Scientist: This site on a 6-pyruvoyl tetrahydropterin synthase/QueD family protein mixes aromatic rings, charged side chains and exposed backbone. How can a nanobody cover the greasy parts while satisfying the polar groups it takes away from water?

Target: MKKYIEVKLDIEGLHHWPDCNLPHVDYLAHLHRHTFVINCRAEVSHGDRDIEFIDFKHKIKQYVAKTWYDPAYGCCNFGAMSCEMIAEDLFNYFGLCRCSVSEDGEFFGIIEA

Starting nanobody: QVQLQESGGGLEQAGDSLRLSCAASGLTSNNYAIGWFRQAPGKEREFVAYIRWSLGSTYYTNSVKGRFTISRDNAKNTVYLQMNSLKPEDTAVYYCARLGLGLPPDEAEEYDYWGQGTQVTVSS

Computed backbone of the complex, before any changes:
């Protein structure tokens, strides 16, 4: 039986699409704000890791802040990264089996092993 | 019992290349990663590179990006660190270590098994 833990983070952040060439949505080329919903799933080898569960979420929060928090804006700044790019970064760094990143719970970038 | 053994260290000149090996035994699953750390005299161990065993994805500290390449050979249960364009500041004892998934790869305290180390010395 394979066992997994999954944590969810809601992160306020900015991003933009600098290569946007659609004139009716040209504001997408500039920074704009979303709630980023991030789900991180890891395979675990033990069923008695409740403390690891809380620690897992804490370590993800620390990495996200270290990597993307921008004091000038008071939130994370993901720059030109898409949801799937953010998900792939977390997937590789933490050795996850699945990571999803959503803008406002409506659009999802997903990386799965 | 998990055991890790480094080899391939030696004395090199600046600009030369060297390949380190980390032979692993006693591993019971593919749900791990192998990292390389180094420790210069009088300094703390610092993270160098990490490879996820099953997927082969990698992560590097900034000072070695473009110069060092981590890779694996599944058949030999061995991880390699190819070190090109060596600099005197690369002089250290190099350790390989095993990390469970879901843990930050650049935090040495998260690694559960360590090799004994191999010395790399780079002269100018």
């Amino acid at each position: 039986m394979k066992k997994y833990i999954e944590v969810k983070l809601d992160i306020e952040g900015l991003h933009h699409w600098p290569d946007c060439n659609l004139p009716h949505v040209d504001y997408l080329a500039h920074l704009h704000r979303h709630t980023f919903v991030i789900n991180c799933r890891a395979e675990v080898s033990h069923g008695d890791r409740d403390i690891e569960f809380i620690d897992f979420k804490h370590k993800i929060k620390q990495y996200v802040a270290k990597t993307w928090y921008d004091p000038a804006y008071g939130c994370c700044n993901f720059g030109a990264m898409s949801c799937e790019m953010i998900a792939e970064d977390l997937f590789n760094y933490f050795g996850l089996c699945r990571c999803s990143v959503s803008e406002d719970g409506e659009f999802f970038g997903i990386i799965e092993a | 019992q998990v055991q890790l053994q480094e080899s391939g260290g030696g004395l090199e000149q600046a600009g030369d290349s060297l390949r380190l090996s980390c032979a692993a035994s006693g591993l019971t699953s593919n749900n791990y990663a192998i990292g390389w750390f180094r420790q210069a005299p009088g300094k703390e161990r610092e993270f160098v590179a990490y490879i996820r065993w099953s997927l082969g994805s990698t992560y590097y500290t900034n000072s070695v990006k473009g110069r060092f390449t981590i890779s694996r050979d599944n058949a030999k249960n061995t991880v390699y660190l190819q070190m090109n364009s060596l600099k005197p500041e690369d002089t250290a004892v190099y350790y390989c270590a095993r990390l469970g998934l879901g843990l930050p790869p650049d935090e040495a305290e998260e690694y559960d098994y360590w090799g004994q180390g191999t010395q790399v010395t780079v002269s100018s």

Colleague: All the structures and binding outcomes here are computed, not measured. Numbering runs sequentially along each chain, without an antibody scheme. Every edit is to the nanobody, and each design builds on the best so far, the reference.

Scientist: In CDR2, Y50 hydrogen-bonds to the backbone of target N92. Is Y50F predicted to bind tighter, looser or the same?

Colleague: Looser, with no reliable pose. Phenylalanine keeps the ring but lacks the hydroxyl, so that hydrogen bond probably matters.

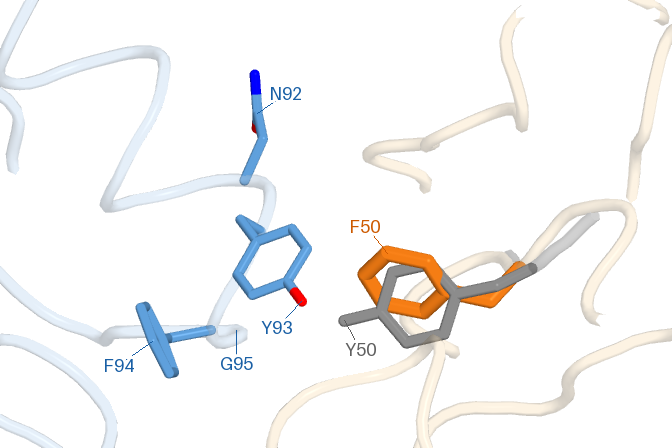
Y50F beside target N92 and Y93, with the old side chain gray, the new one orange and target residues blue. Each close-up shows one of several predicted models, with close polar atoms joined by dashes; a bond that most other predictions lack is treated as absent in the text.

Scientist: Y59 rests against target Y93, while E110 in CDR3 forms a salt bridge with target K59, near the like-charged target D55. Would Y59F with E110D be preferred?

Colleague: No, the reference is predicted to bind better. The new contacts are uncertain; the missing hydroxyl or the shorter acid could be responsible.

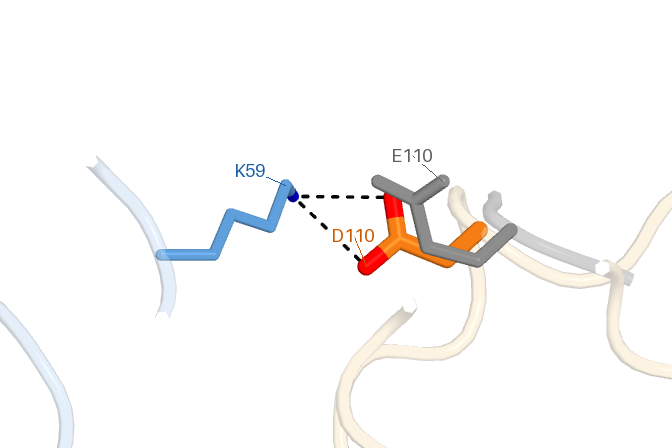
E110D beside target K59.

Scientist: Next come Y50M, P104W and D106Y. Y50 bonds to target backbone, P104 contacts target K59, Y93 and F94, and D106 pairs with target K66 and hydrogen-bonds to target Y93. Weaker or stronger?

Colleague: Weaker in the prediction, with no dependable placement. Losing polar partners while adding bulk could explain it.

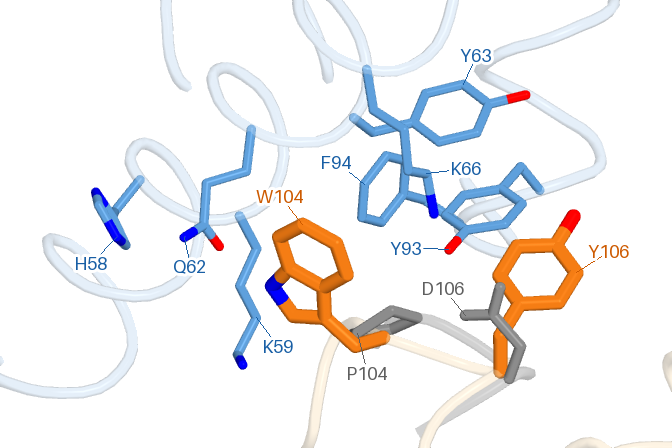
P104W and D106Y overlaid on the reference pose, near target K59, K66 and Y93.

Scientist: N31 in CDR1 touches target E43, R52 meets target G95 and bonds to the backbone of target L96, and Y59 contacts target Y93. Your verdict on N31K, R52N and Y59M?

Colleague: Looser, as modelled. The pose is unresolved, so contacts cannot say which edit hurts.

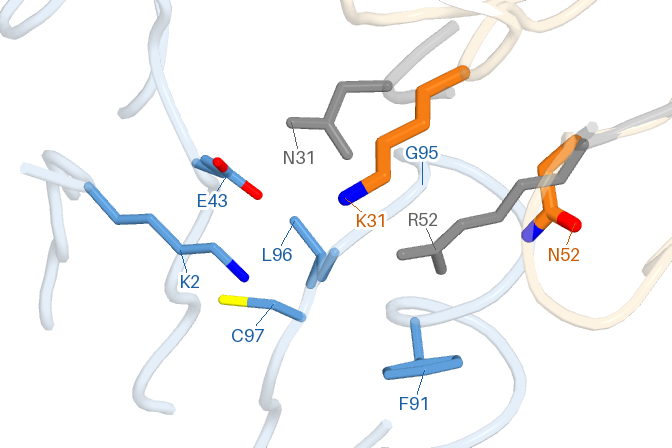
R52N and N31K overlaid on the reference pose, near target E43, G95 and L96.

Scientist: Would Y59R with L103V be preferred? Y59 lies against target Y93, and L103 only grazes target Y93 and F94.

Colleague: No, predicted binding favors the reference. The geometry is uncertain, but arginine may be a poor substitute for ring-against-ring packing.

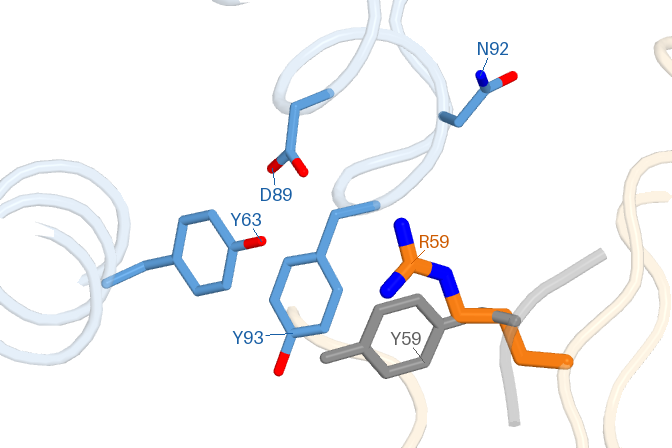
Y59R near target Y63, D89, N92 and Y93.

Scientist: P105 also sits on target Y93. Does P105G bind weaker or stronger?

Colleague: Weaker is the expectation, and no clear pose emerges. Glycine removes both a packing surface and a backbone restraint, which may loosen CDR3.

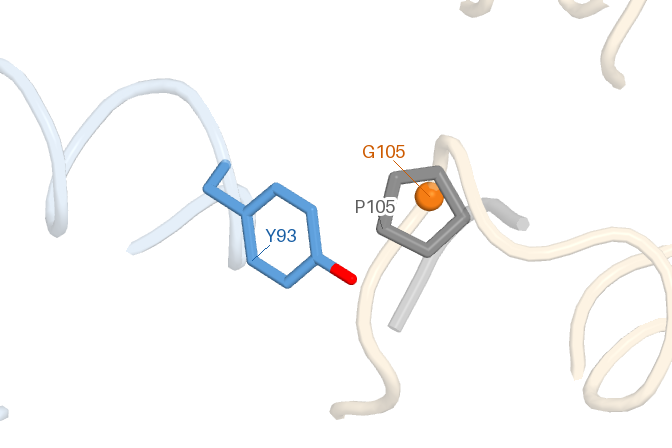
P105G beside target Y93.

Scientist: S57 brushes target N92, G102 bonds backbone to backbone with target F94, and P104 sits against target K59, Y93 and F94. What is the verdict on S57W, G102K and P104D?

Colleague: Looser predicted binding, without a trustworthy pose. Placing new charges against aromatic surface may be costly, though the bulky tryptophan could contribute.

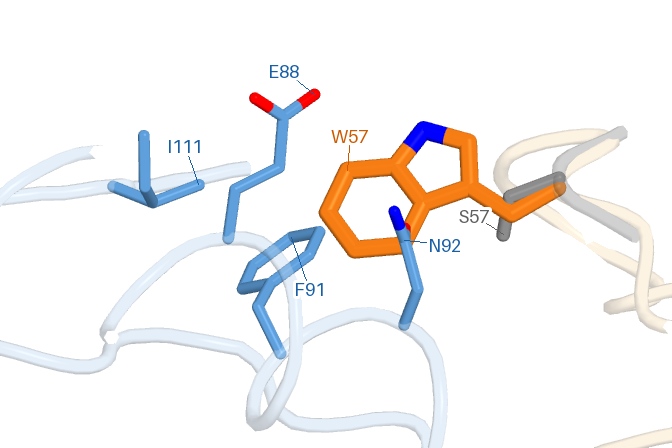
S57W overlaid on the reference pose, near target F91 and N92.

Scientist: Would R52N alone be preferred, replacing the arginine that reaches target G95 and L96?

Colleague: Yes, it is predicted to bind far better and becomes the reference. N52 hydrogen-bonds to the backbone of target G95, and binder L55 gains contact with target C97. A compact, neutral side chain seems to suit this loop. Its earlier companions, N31K and Y59M, apparently mask that benefit.

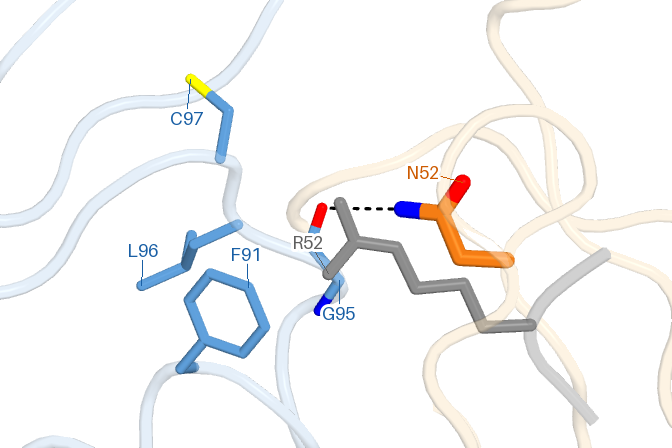
R52N beside target F91, G95, L96 and C97.

Scientist: Now S29 skims target S45, N31 contacts target E43, V44 and S45, and N52 bonds to target G95. Weaker or stronger with S29D, N31I and N52R?

Colleague: Far weaker by prediction, with no settled pose. Restoring arginine probably explains much of that, though the CDR1 edits may add to it.

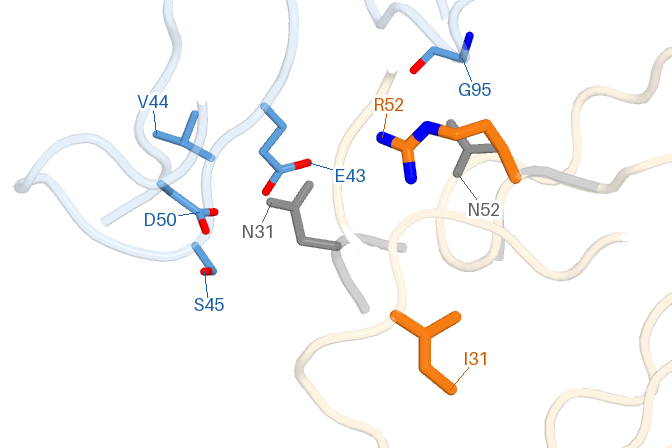
N31I and N52R overlaid on the reference pose, near target E43, S45 and G95.

Scientist: L101 lightly touches target E43, F94 and G95, and E110 pairs with target K59. Tighter, looser or the same with L101Y and E110D?

Colleague: Much looser, as computed, and the contacts are unclear. Both designs containing E110D lose, hinting that glutamate's reach matters, but neither isolates it.

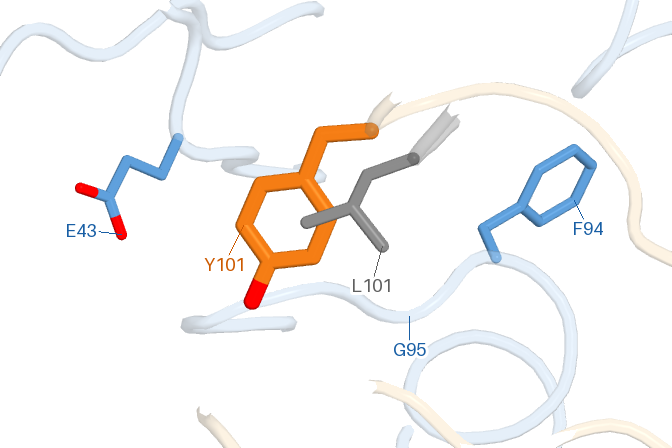
L101Y near target E43, F94 and G95.

Scientist: P104, P105 and D106 gather around target Y93, with D106 also bridging to target K66. Would P104F, P105L and D106V be preferred?

Colleague: No, the reference is expected to bind far better. No convincing pose appears. Hydrophobic bulk probably cannot replace the prolines' shape and the aspartate's charge.

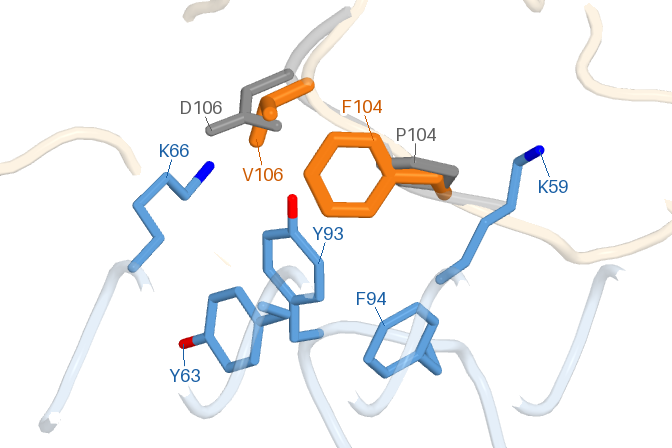
P104F and D106V overlaid on the reference pose, near target K59, K66 and Y93.

Scientist: N31 lies along target E43 to S45, L101 grazes target F94, and G102 bonds to that residue's backbone. Weaker or stronger with N31I, L101S and G102E?

Colleague: Much weaker in the model, with uncertain placement. A glutamate near target E43 and E52 might be repelled, but the edits cannot be separated.

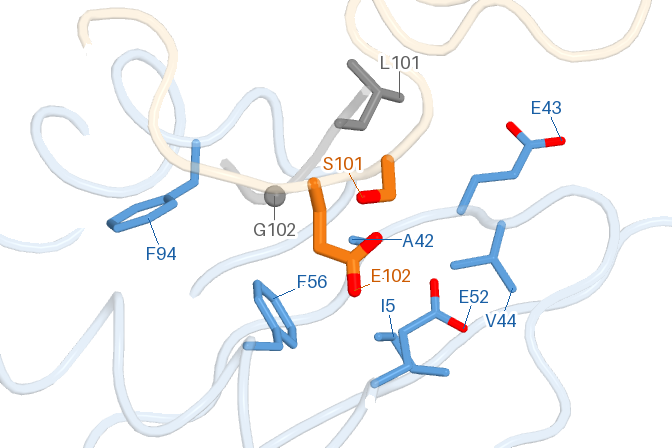
G102E and L101S near target E43, E52, F56 and F94.

Scientist: And your verdict on G102N alone, at that same backbone contact with target F94?

Colleague: About the same predicted binding, so the reference stays. N102 meets target F56 and bonds to the backbone of target F94 and G95. However, binder N31, N52 and L55 lose their respective interactions with target S45, G95 and C97, perhaps cancelling the gain.

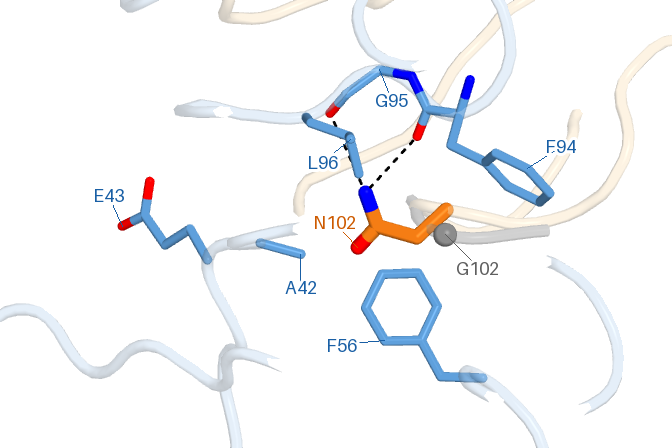
G102N among target F56, F94 and G95.

Scientist: N52 bonds to target G95, while S57 scarcely reaches target F91 and N92. Would N52T with S57Q be preferred?

Colleague: Yes, it is predicted to bind better, and both edits carry forward. Q57 hydrogen-bonds to the backbone of target F91 and L96 and lies against target F91 and G95. T52 only brushes target G95, while binder L55 loses target C97 and binder Y59 loses target N92. Glutamine's reach may outweigh those losses, though the gain belongs to the pair.

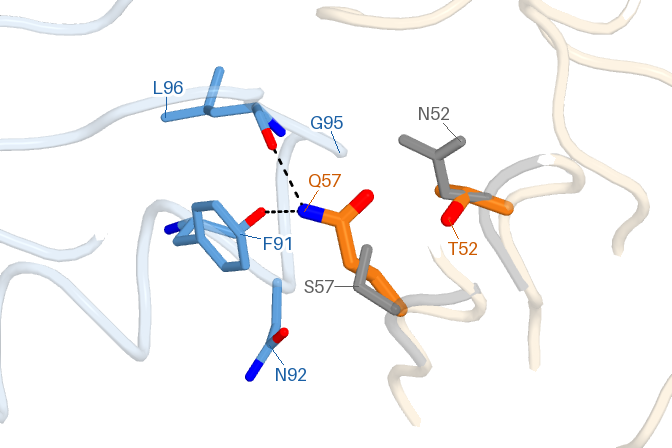
S57Q and N52T beside target F91, N92, G95 and L96.

Scientist: L55 contacts target A113, Y59 contacts target Y93, and G102 bonds to target F94. Weaker or stronger with L55R, Y59W and G102D?

Colleague: Far weaker, the prediction says. The nanobody shifts, W59 lands on target P71, and neither R55 nor D102 finds a stable partner. The new charges may be unsuited to the original surface.

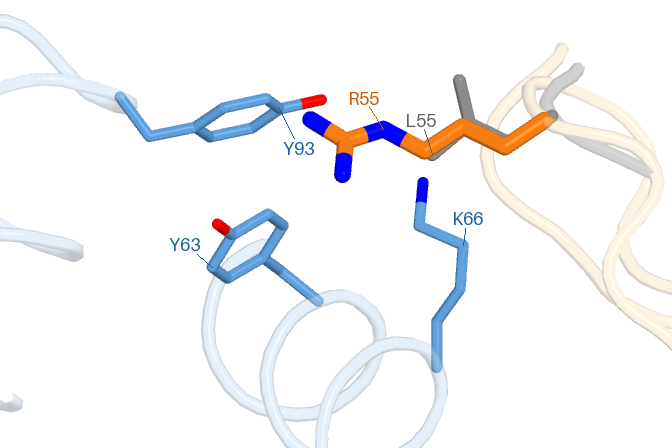
L55R with the reference overlaid on the variant's pose, showing target Y63, K66 and Y93.

Scientist: W53 and G100 have no lasting target contact, and G102 has its backbone bond to target F94. What is the verdict on W53M, G100R and G102N?

Colleague: Tighter, as predicted, making this the reference. N102 keeps the backbone pairing, adds hydrogen bonds to the backbone of target F94 and G95, and rests on target F56. M53 has no steady contact, and R100 just reaches target E52, perhaps adding mild attraction. Since G102N alone is neutral in an earlier background, the contacts do not fully explain the gain.

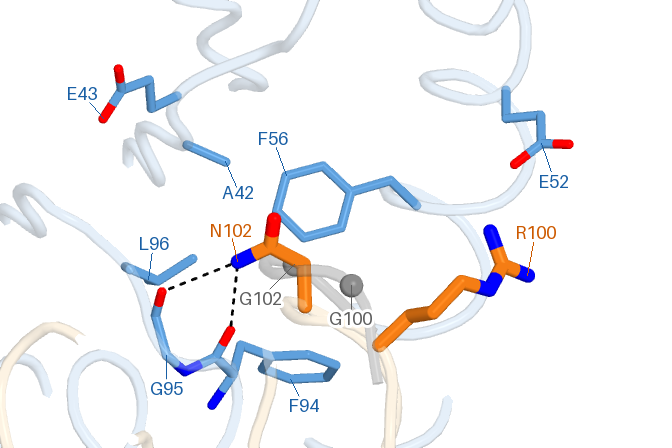
G102N and G100R near target E52, F56, F94 and G95.

Scientist: Which design is best overall?

Colleague: That one, carrying R52T, W53M, S57Q, G100R and G102N. It is predicted to bind far better than the start, with a confidently modelled interface.

Final nanobody: QVQLQESGGGLEQAGDSLRLSCAASGLTSNNYAIGWFRQAPGKEREFVAYITMSLGQTYYTNSVKGRFTISRDNAKNTVYLQMNSLKPEDTAVYYCARLRLNLPPDEAEEYDYWGQGTQVTVSS

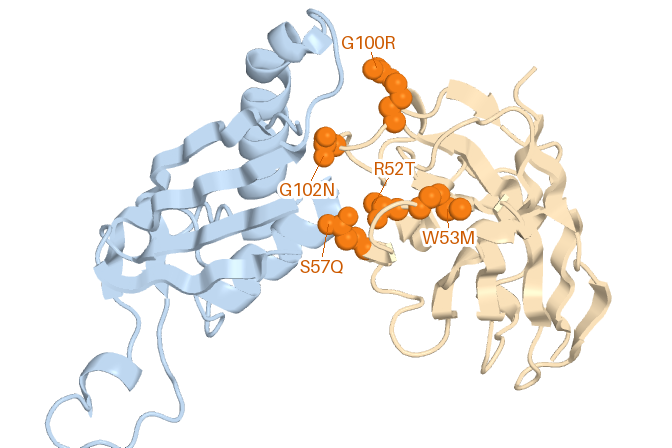
The final complex, with the target pale blue, the binder pale orange and side chains that differ from the start as orange spheres.

Scientist: So what does this target want from a binder?

Colleague: The predictions favor neutral polar side chains that bond to the target backbone from F91 to L96: the binder's Y50 with its hydroxyl, Q57 and N102. Binder position 52 fares better with something compact, asparagine or threonine alongside Q57. Binder Y59, P104, P105 and D106 surround target Y93, while the acids D106 and E110 pair with target K66 and K59.

They disfavor arginine at binder position 52, phenylalanine at 50 and glycine at 105. Charge at 102, a shorter acid at 110, and replacements for N31, Y59, P104 or D106 also look unpromising, though that evidence comes only from combined edits.